Designing a minibinder for a CHRD domain

A protein surface with few charges gives a binder little chance to form salt bridges. This site, on a CHRD domain-containing protein from Acetobacteraceae, is made of strands and loops rich in proline and alanine, with a methionine, a tyrosine and histidines among them. The chemical problem is to cover such a surface without burying polar groups that then lack hydrogen-bond partners.

The target sequence: MRCHSEFCGRSQYMIRSYLFAGLTLAAPVLAVAPAEARTQHVTGQFTPAAGVTETPSGSVTATLDDKKNLVTYHITWKGLSGPVMAAHFHGPADPGQDAGVLAPISGPYTSPLRGAVILTPEQVTALRAGRVYVNLHTAAHPDGEARAQLQVR

The starting design, a helical minibinder of 70 residues: QEEERRLEREFEEIVEEIERRAKERGKEFDFGNNPELMRELSKLYKKYAKNPKLKELFDELVKKYQYKYQ

Predicted structure:
């Protein structure tokens, strides 16, 4: 009833187990999703602009429709020094660099804020390169209080 | 006291200037299209930040003339 096999005590059994386990090719299945070609997701997180002592926070979420160059956005924020005076998409600029206005963001500026804008092909290229940011301007910080660098995913 | 009265007069003057420009330009006027005015208002805002009543009036002025581009 008990194992009498000299094979049970042999290292051959252990070696075979390791080899089979080690040779099971678990190739990482890179699940390359088919390009969902017409809509991409855009995200960004607000952080304080350079030199700002307030601690604003919040986010930008959006979709980019490649055929229309349409960005449809949803923006939230809190912790600003006061009401937003103006908001814009800016670029092209890497994080830590400033740039001019690419497109306006219409008010009224209540959080959450929803809207849409059509970008030029050049502006879409900058957005895809991570070189577009949203800036929230306030009276305390007319050059910007909160900045969200945008990433297309 | 004298500084506060001076700041209140300066606030009243910039409010009058903003209202005058709004009357002249109508629906096209907002802070987003007037960066120089926004910077001038910011200078005065920094002076008023300690006075809660003036800050409240400032916040209402900002809300009134937020960018409304259509």
């Amino acid at each position: 009833m008990r194992c009498h096999s000299e094979f049970c005590g042999r290292s051959q059994y252990m070696i075979r187990s390791y080899l089979f386990a080690g040779l099971t090719l678990a190739a990482p299945v890179l699940a390359v999703a088919p390009a969902e070609a017409r809509t991409q997701h855009v995200t960004g997180q607000f952080t304080p602009a350079a030199g700002v002592t307030e601690t604003p926070s919040g986010s930008v979420t959006a979709t980019l429709d490649d055929k229309k160059n349409l960005v449809t956005y949803h923006i939230t924020w809190k912790g600003l020094s006061g009401p937003v005076m103006a908001a814009h998409f800016h670029g092209p600029a890497d994080p830590g660099q400033d740039a001019g206005v690419l497109a306006p963001i219409s008010g009224p500026y209540t959080s959450p804020l929803r809207g849409a804008v059509i970008l030029t092909p050049e502006q879409v290229t900058a957005l895809r390169a991570g070189r577009v940011y949203v800036n929230l301007h306030t009276a305390a910080h007319p050059d910007g209080e909160a900045r969200a660098q945008l990433q297309v995913r | 006291q004298e500084e506060e009265r001076r700041l209140e007069r300066e606030f009243e003057e910039i409010v009058e200037e903003i209202e005058r420009r709004a009357k002249e330009r109508g629906k096209e006027f907002d802070f987003g299209n007037n960066p120089e005015l926004m910077r001038e208002l910011s200078k005065l805002y920094k002076k008023y930040a300690k006075n809660p009543k003036l800050k409240e009036l400032f916040d209402e002025l900002v809300k009134k003339y937020q960018y409304k581009y259509q």

All structures and outcomes here are computed predictions about the interface, and none is measured. Each trial applies one or more replacements to the current lead, the best design so far. Residues belong to the binder unless marked as the target's.

Trial 1 is M38L+D59S. M38, in helix 2, rests against target M85 and P142, while D59, in helix 3, touches target P83. The modeled complex suggests that the pair loosens binding relative to the starting design, which stays the lead. L38 keeps target M85 but trades P142 for A86 and H137, and S59 still reaches target P83. Y45 also loses its hydrogen bond to the backbone of target S81. Either replacement could be responsible.

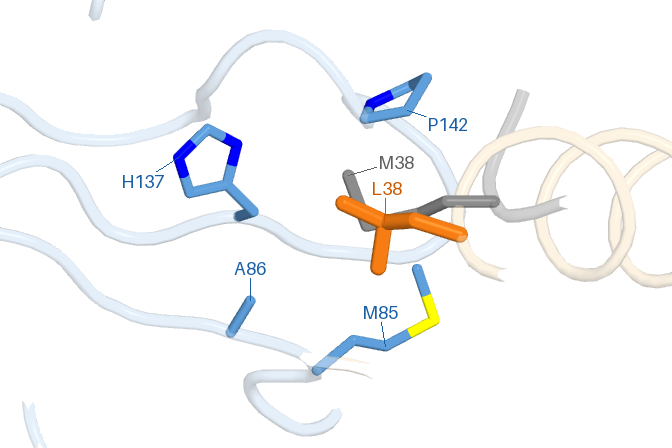
M38L near target M85, A86, H137 and P142, with the old side chain gray, the new one orange and target residues blue. Dashes in these pictures mark polar contacts in a single prediction; the text counts only contacts that most of the models share.

Trial 2, M38L+D59G, changes the same residues beside target M85, P142 and P83. Grafting it onto the current lead is predicted to loosen its grip. The binder shifts, L38 meets target M85 and A86, and G59 has no lasting contact. Glycine may destabilize helix 3, but both trials combine L38 with the loss of D59, so those effects cannot be separated.

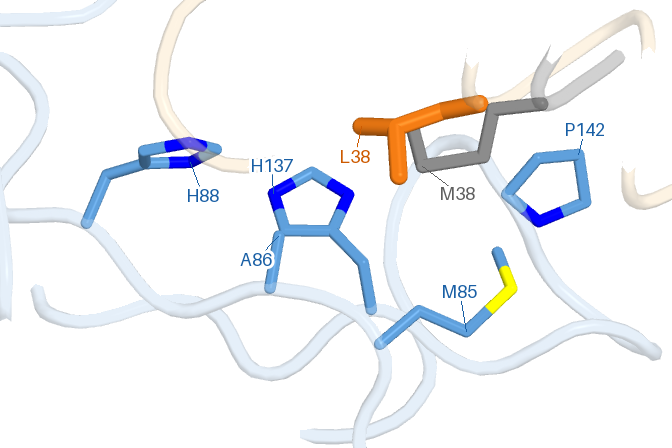
M38L among target M85, A86, H88, H137 and P142.

Trial 3 is N33Q+K63L. N33 sits in a loop with no consistent partner, and K63, in helix 3, lies against target P83. The prediction is that the pair strengthens binding, and it becomes the current lead. In a shifted pose, Q33 reaches target P104 and L63 stays on target P83, while L41 picks up target M85 and Q70 target P108. Glutamine's extra length and leucine's nonpolar match to a proline ring may both contribute.

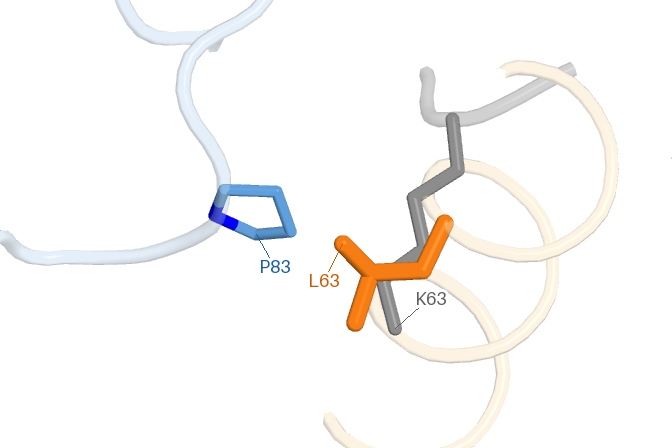
K63L beside target P83.

Trial 4 is K55S+Q70D. K55, in helix 3, hydrogen-bonds to the backbone of target S81, and the terminal Q70 touches target P108. This variant is predicted to be a far weaker binder than the current lead, and it cannot be placed reliably on the target. Serine is probably too short to make lysine's hydrogen bond, though the added negative charge could also matter.

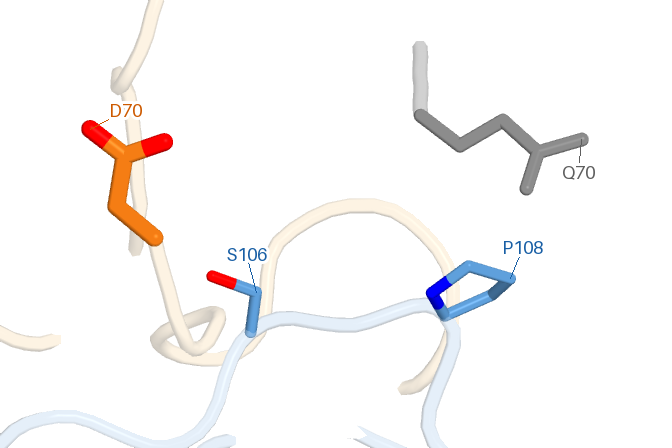
Q70D near target S106 and P108, with the variant overlaid on the earlier pose.

Trial 5, M38F, replaces a methionine that now nestles among target M85, H137 and P142. The modeled complex suggests looser binding. F38 keeps those partners and adds target T138, so lost contacts do not explain the result. A rigid ring may fit this spot less comfortably.

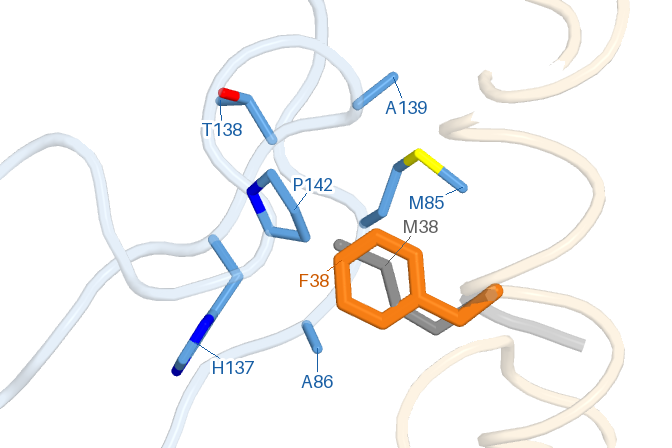
M38F among target M85, H137, T138 and P142.

Trial 6 is G32F+L41W. The backbone of loop residue G32 hydrogen-bonds with target M85, H88 and Y109, and L41, in helix 2, touches target M85. Adding both to the current lead leaves its predicted grip about the same, and neither is kept. Both rings lie against target M85 and Q33 gains a hydrogen bond to target Y109, but position 32 loses its hydrogen bonds and F31 leaves target M85. The gains and losses plausibly cancel.

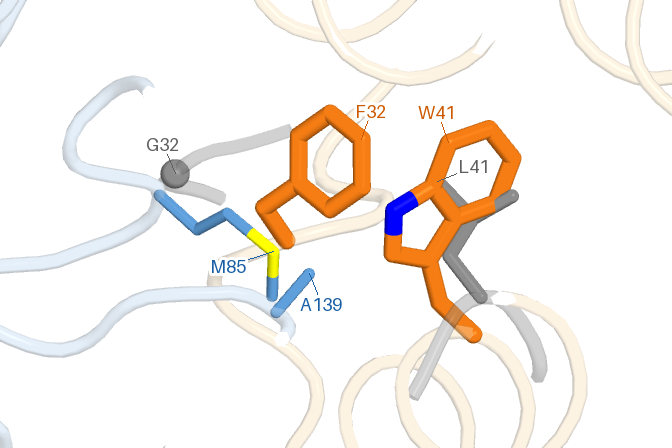
G32F+L41W near target M85 and A139, with the old binder overlaid on the new pose.

Trial 7, F58R+L63Y, alters helix 3 where F58 covers target A139 and L63 meets target P83. Binding is predicted to weaken sharply, with no dependable bound arrangement. Putting a charge against alanine's methyl group is a likely cost, although the tyrosine may share the blame.

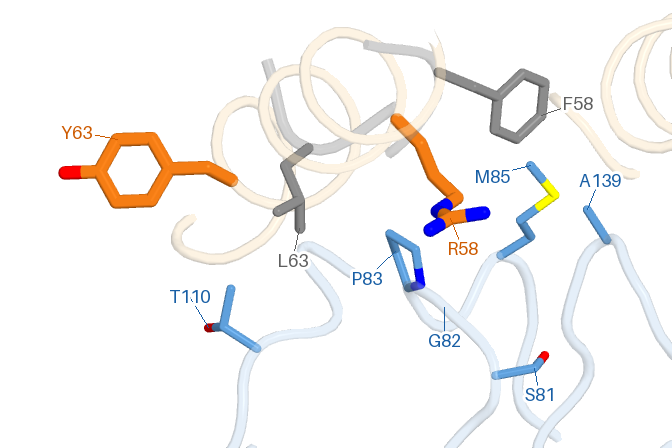
F58R+L63Y near target P83, M85 and A139, with the variant overlaid on the earlier pose.

Trial 8 is Q33R+F58E, replacing the residues that touch target P104 and A139, respectively. As a variant of the current lead, it is computed to be a much weaker binder. Its position on the target is uncertain. Position 58 may tolerate neither sign of charge, but R33 clouds that inference.

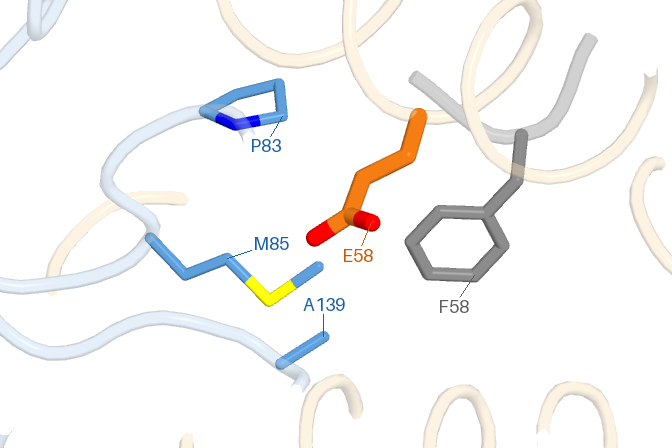
F58E near target P83, M85 and A139, with the variant overlaid on the earlier pose.

Trial 9 is F31P+Q66R. Loop residue F31 touches target M85. Q66, in helix 3, hydrogen-bonds to the backbone of target V84 and Y109 and leans on target P108 and Y109. The model suggests that the pair loosens binding. P31 retains target M85, while R66 keeps only its packing against target Y109. Arginine may give up the hydrogen bonds for nothing in return, or proline may constrain the loop.

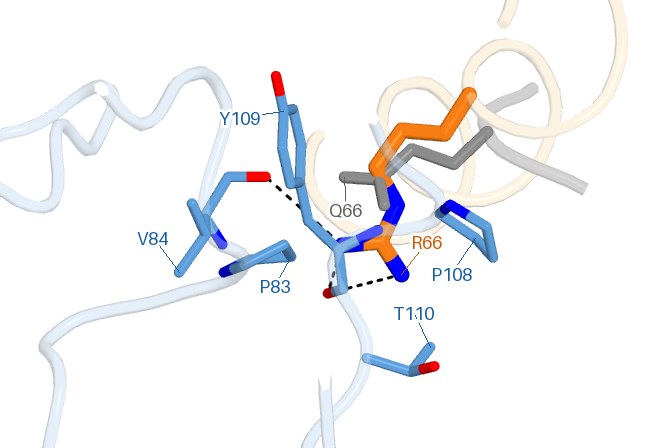
Q66R near target V84, P108 and Y109.

Trial 10, Q66F, replaces that same glutamine beside target V84, P108 and Y109. Grafting it onto the current lead greatly improves the predicted grip, and it is carried forward. F66 settles against target M85, P108 and Y109, and Q33 gains hydrogen bonds to target H88, Y109 and the backbone of I105. Burying a ring among nonpolar neighbors, together with the better seated loop, appears to outweigh the hydrogen bonds that Q66 supplied.

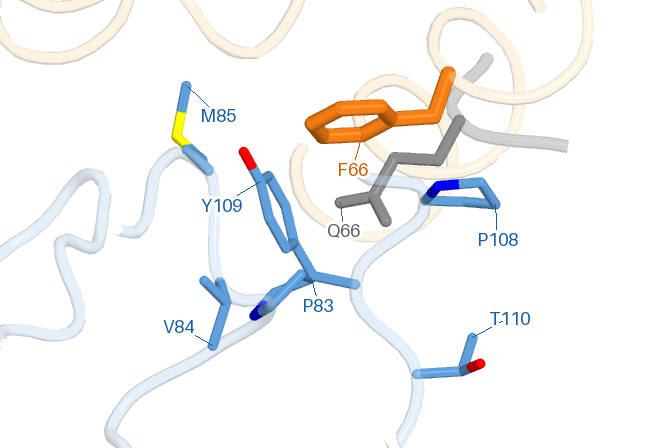
Q66F among target V84, M85, P108 and Y109.

Trial 11, E28K, reverses the charge of a loop residue with no regular target contact. The expectation from the model is essentially unchanged binding, so the lead keeps E28. K28 finds no partner either, which probably explains the indifference.

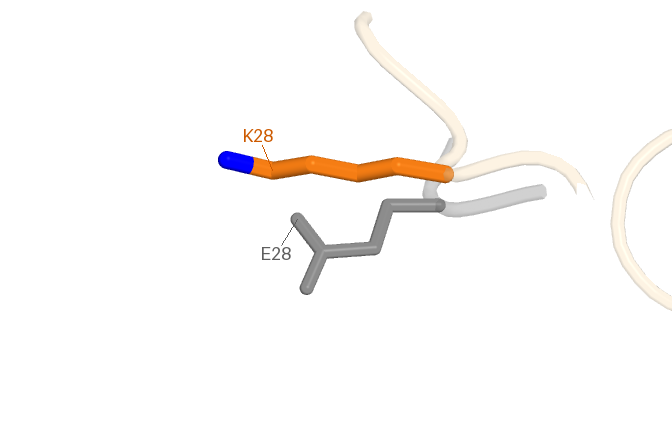
E28K, with no target residue close enough to show.

Trial 12, F58M, replaces only the ring over target A139. The variant is predicted to be a far weaker binder. M58 makes no sustained contact with the target. Since methionine is also nonpolar, the position seems to need phenylalanine's shape and bulk, and its loss may account for the earlier charged variants too.

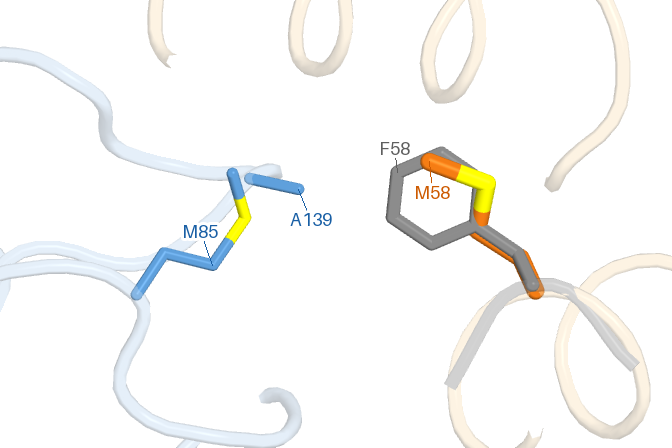
F58M near target M85 and A139.

Trial 13, M38P, returns to the methionine among target M85, H137 and P142. The modeled complex points to much looser binding. P38 only grazes target M85, A86 and P142. Proline has little reach and lacks a backbone NH, so it likely leaves a gap and may distort helix 2.

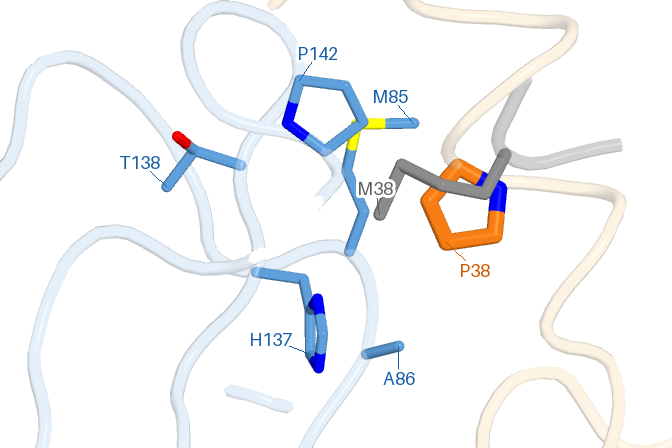
M38P near target M85, A86, H137 and P142.

Trial 14 is L41Y+F58R, at the residues touching target M85 and A139, respectively. Building these into the current lead greatly loosens its predicted grip, and no trustworthy pose emerges. This fits the other replacements of F58, while the tyrosine's own effect remains unknown.

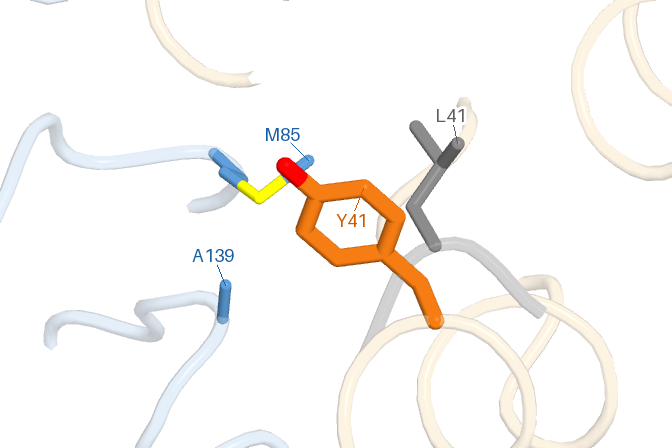
L41Y near target M85 and A139, with the variant overlaid on the earlier pose.

Trial 15 is Q33E+L63F. Q33 touches target P104 and hydrogen-bonds to target H88, Y109 and the backbone of A87 and I105. L63 sits on target P83. The pair is expected to weaken binding. F63 holds onto target P83, but E33 merely brushes its neighbors, and F66 loses target Y109 as Y67 takes it up. Glutamate is the likelier culprit, because it adds a charge and cannot donate hydrogen bonds as an amide does.

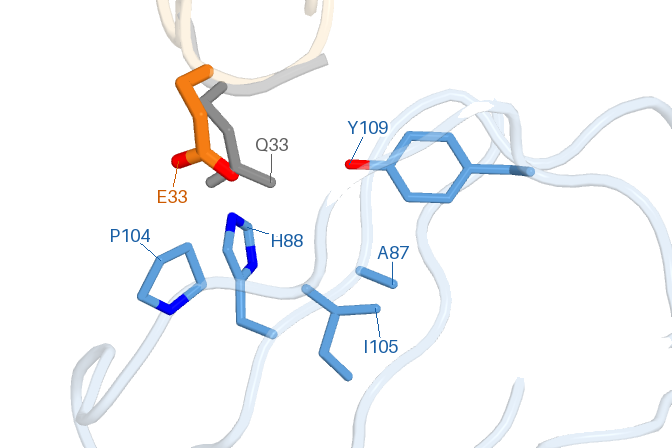
Q33E among target A87, H88, P104, I105 and Y109.

Trial 16 is S42A+D59L. S42, in helix 2, hydrogen-bonds to the backbone of target A139 and touches target A139 and P142, while D59 lies against target P83. The computed result is a far weaker binder, with no well-defined placement. Losing the serine hydroxyl is a plausible cause, although every variant lacking D59 has also fared worse.

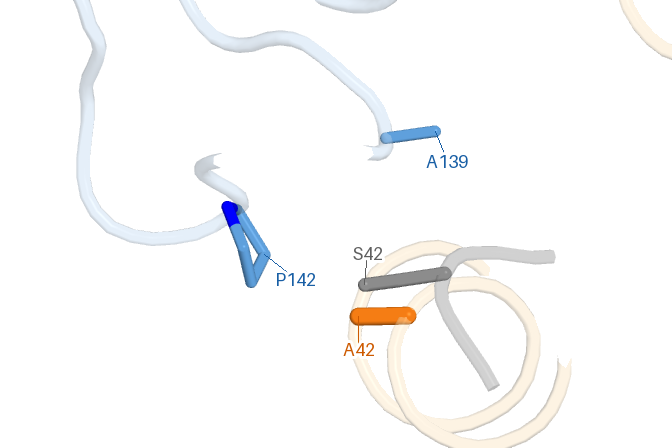
S42A near target A139 and P142, with the variant overlaid on the earlier pose.

Trial 17 is M38L+L63F, with M38 contacting target M85, H137 and P142 and L63 contacting target P83. The modeled complex suggests tighter binding, and the pair joins the current lead. Both new residues keep the same partners, so the contacts alone do not explain the gain. A phenyl ring may stack well on proline, and leucine may fill its spot with less flexibility to lose. Each appeared earlier in a losing pair, which suggests that the accompanying replacements or the surrounding interface made the difference.

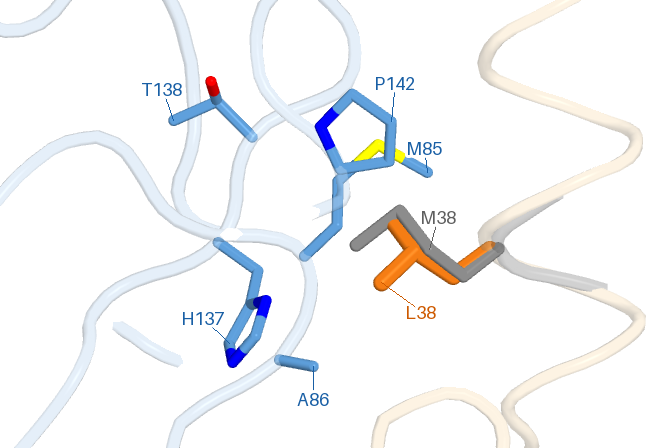
M38L among target M85, H137 and P142.

Trial 18, Y67L, replaces a helix 3 tyrosine resting on target P108. Grafting it onto the current lead loosens the modeled grip severely. L67 touches target Y109 instead. F31 regains target M85, but G32 loses its hydrogen bond to target Y109, and Q33 loses those to target A87 and H88. The tyrosine may help hold the binder in a position that lets this loop engage.

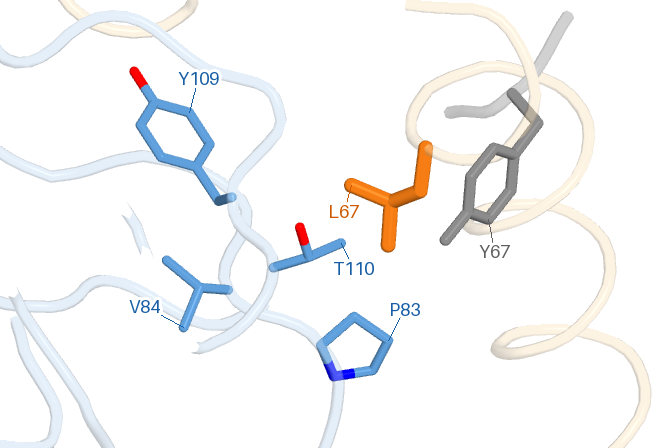
Y67L near target P83, V84, Y109 and T110, with the old binder overlaid on the new pose.

The best design overall comes from trial 17. It carries N33Q+M38L+K63F+Q66F relative to the start and is predicted to bind far better, with a confidently modeled interface.

Its sequence: QEEERRLEREFEEIVEEIERRAKERGKEFDFGQNPELLRELSKLYKKYAKNPKLKELFDELVFKYFYKYQ

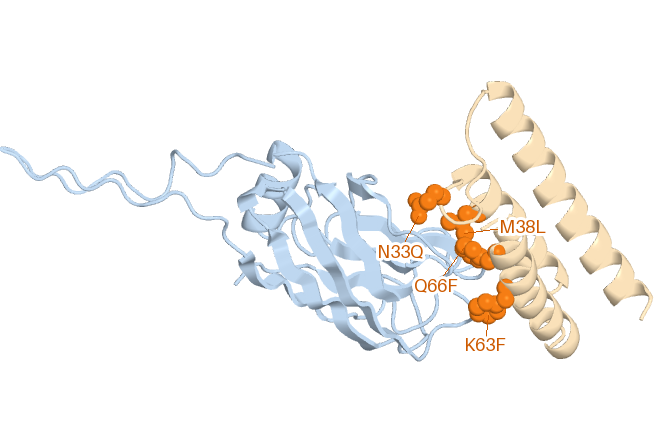
The final complex, with the target pale blue, the binder pale orange and side chains that differ from the start as orange spheres.

For this target, the predictions favor an aromatic face on helix 3. The clearest evidence supports F66 against target M85, P108 and Y109, F58 over target A139, and Y67 on target P108. F63 on target P83 and the medium-sized, nonpolar L38 among target M85, H137 and P142 are favored as a pair, with L41 and V62 adding cover around target M85.

Around that core, the models favor polar groups that reach the target's backbone: an amide at 33, a small hydroxyl at 42 and a long hydrogen-bond donor at 55, with D59 retained beside target P83. Those preferences rest on paired replacements and are less certain. The predictions argue against removing the rings at 58 or 67, against proline or phenylalanine at 38 and, more tentatively, against a charge at 33 or 66.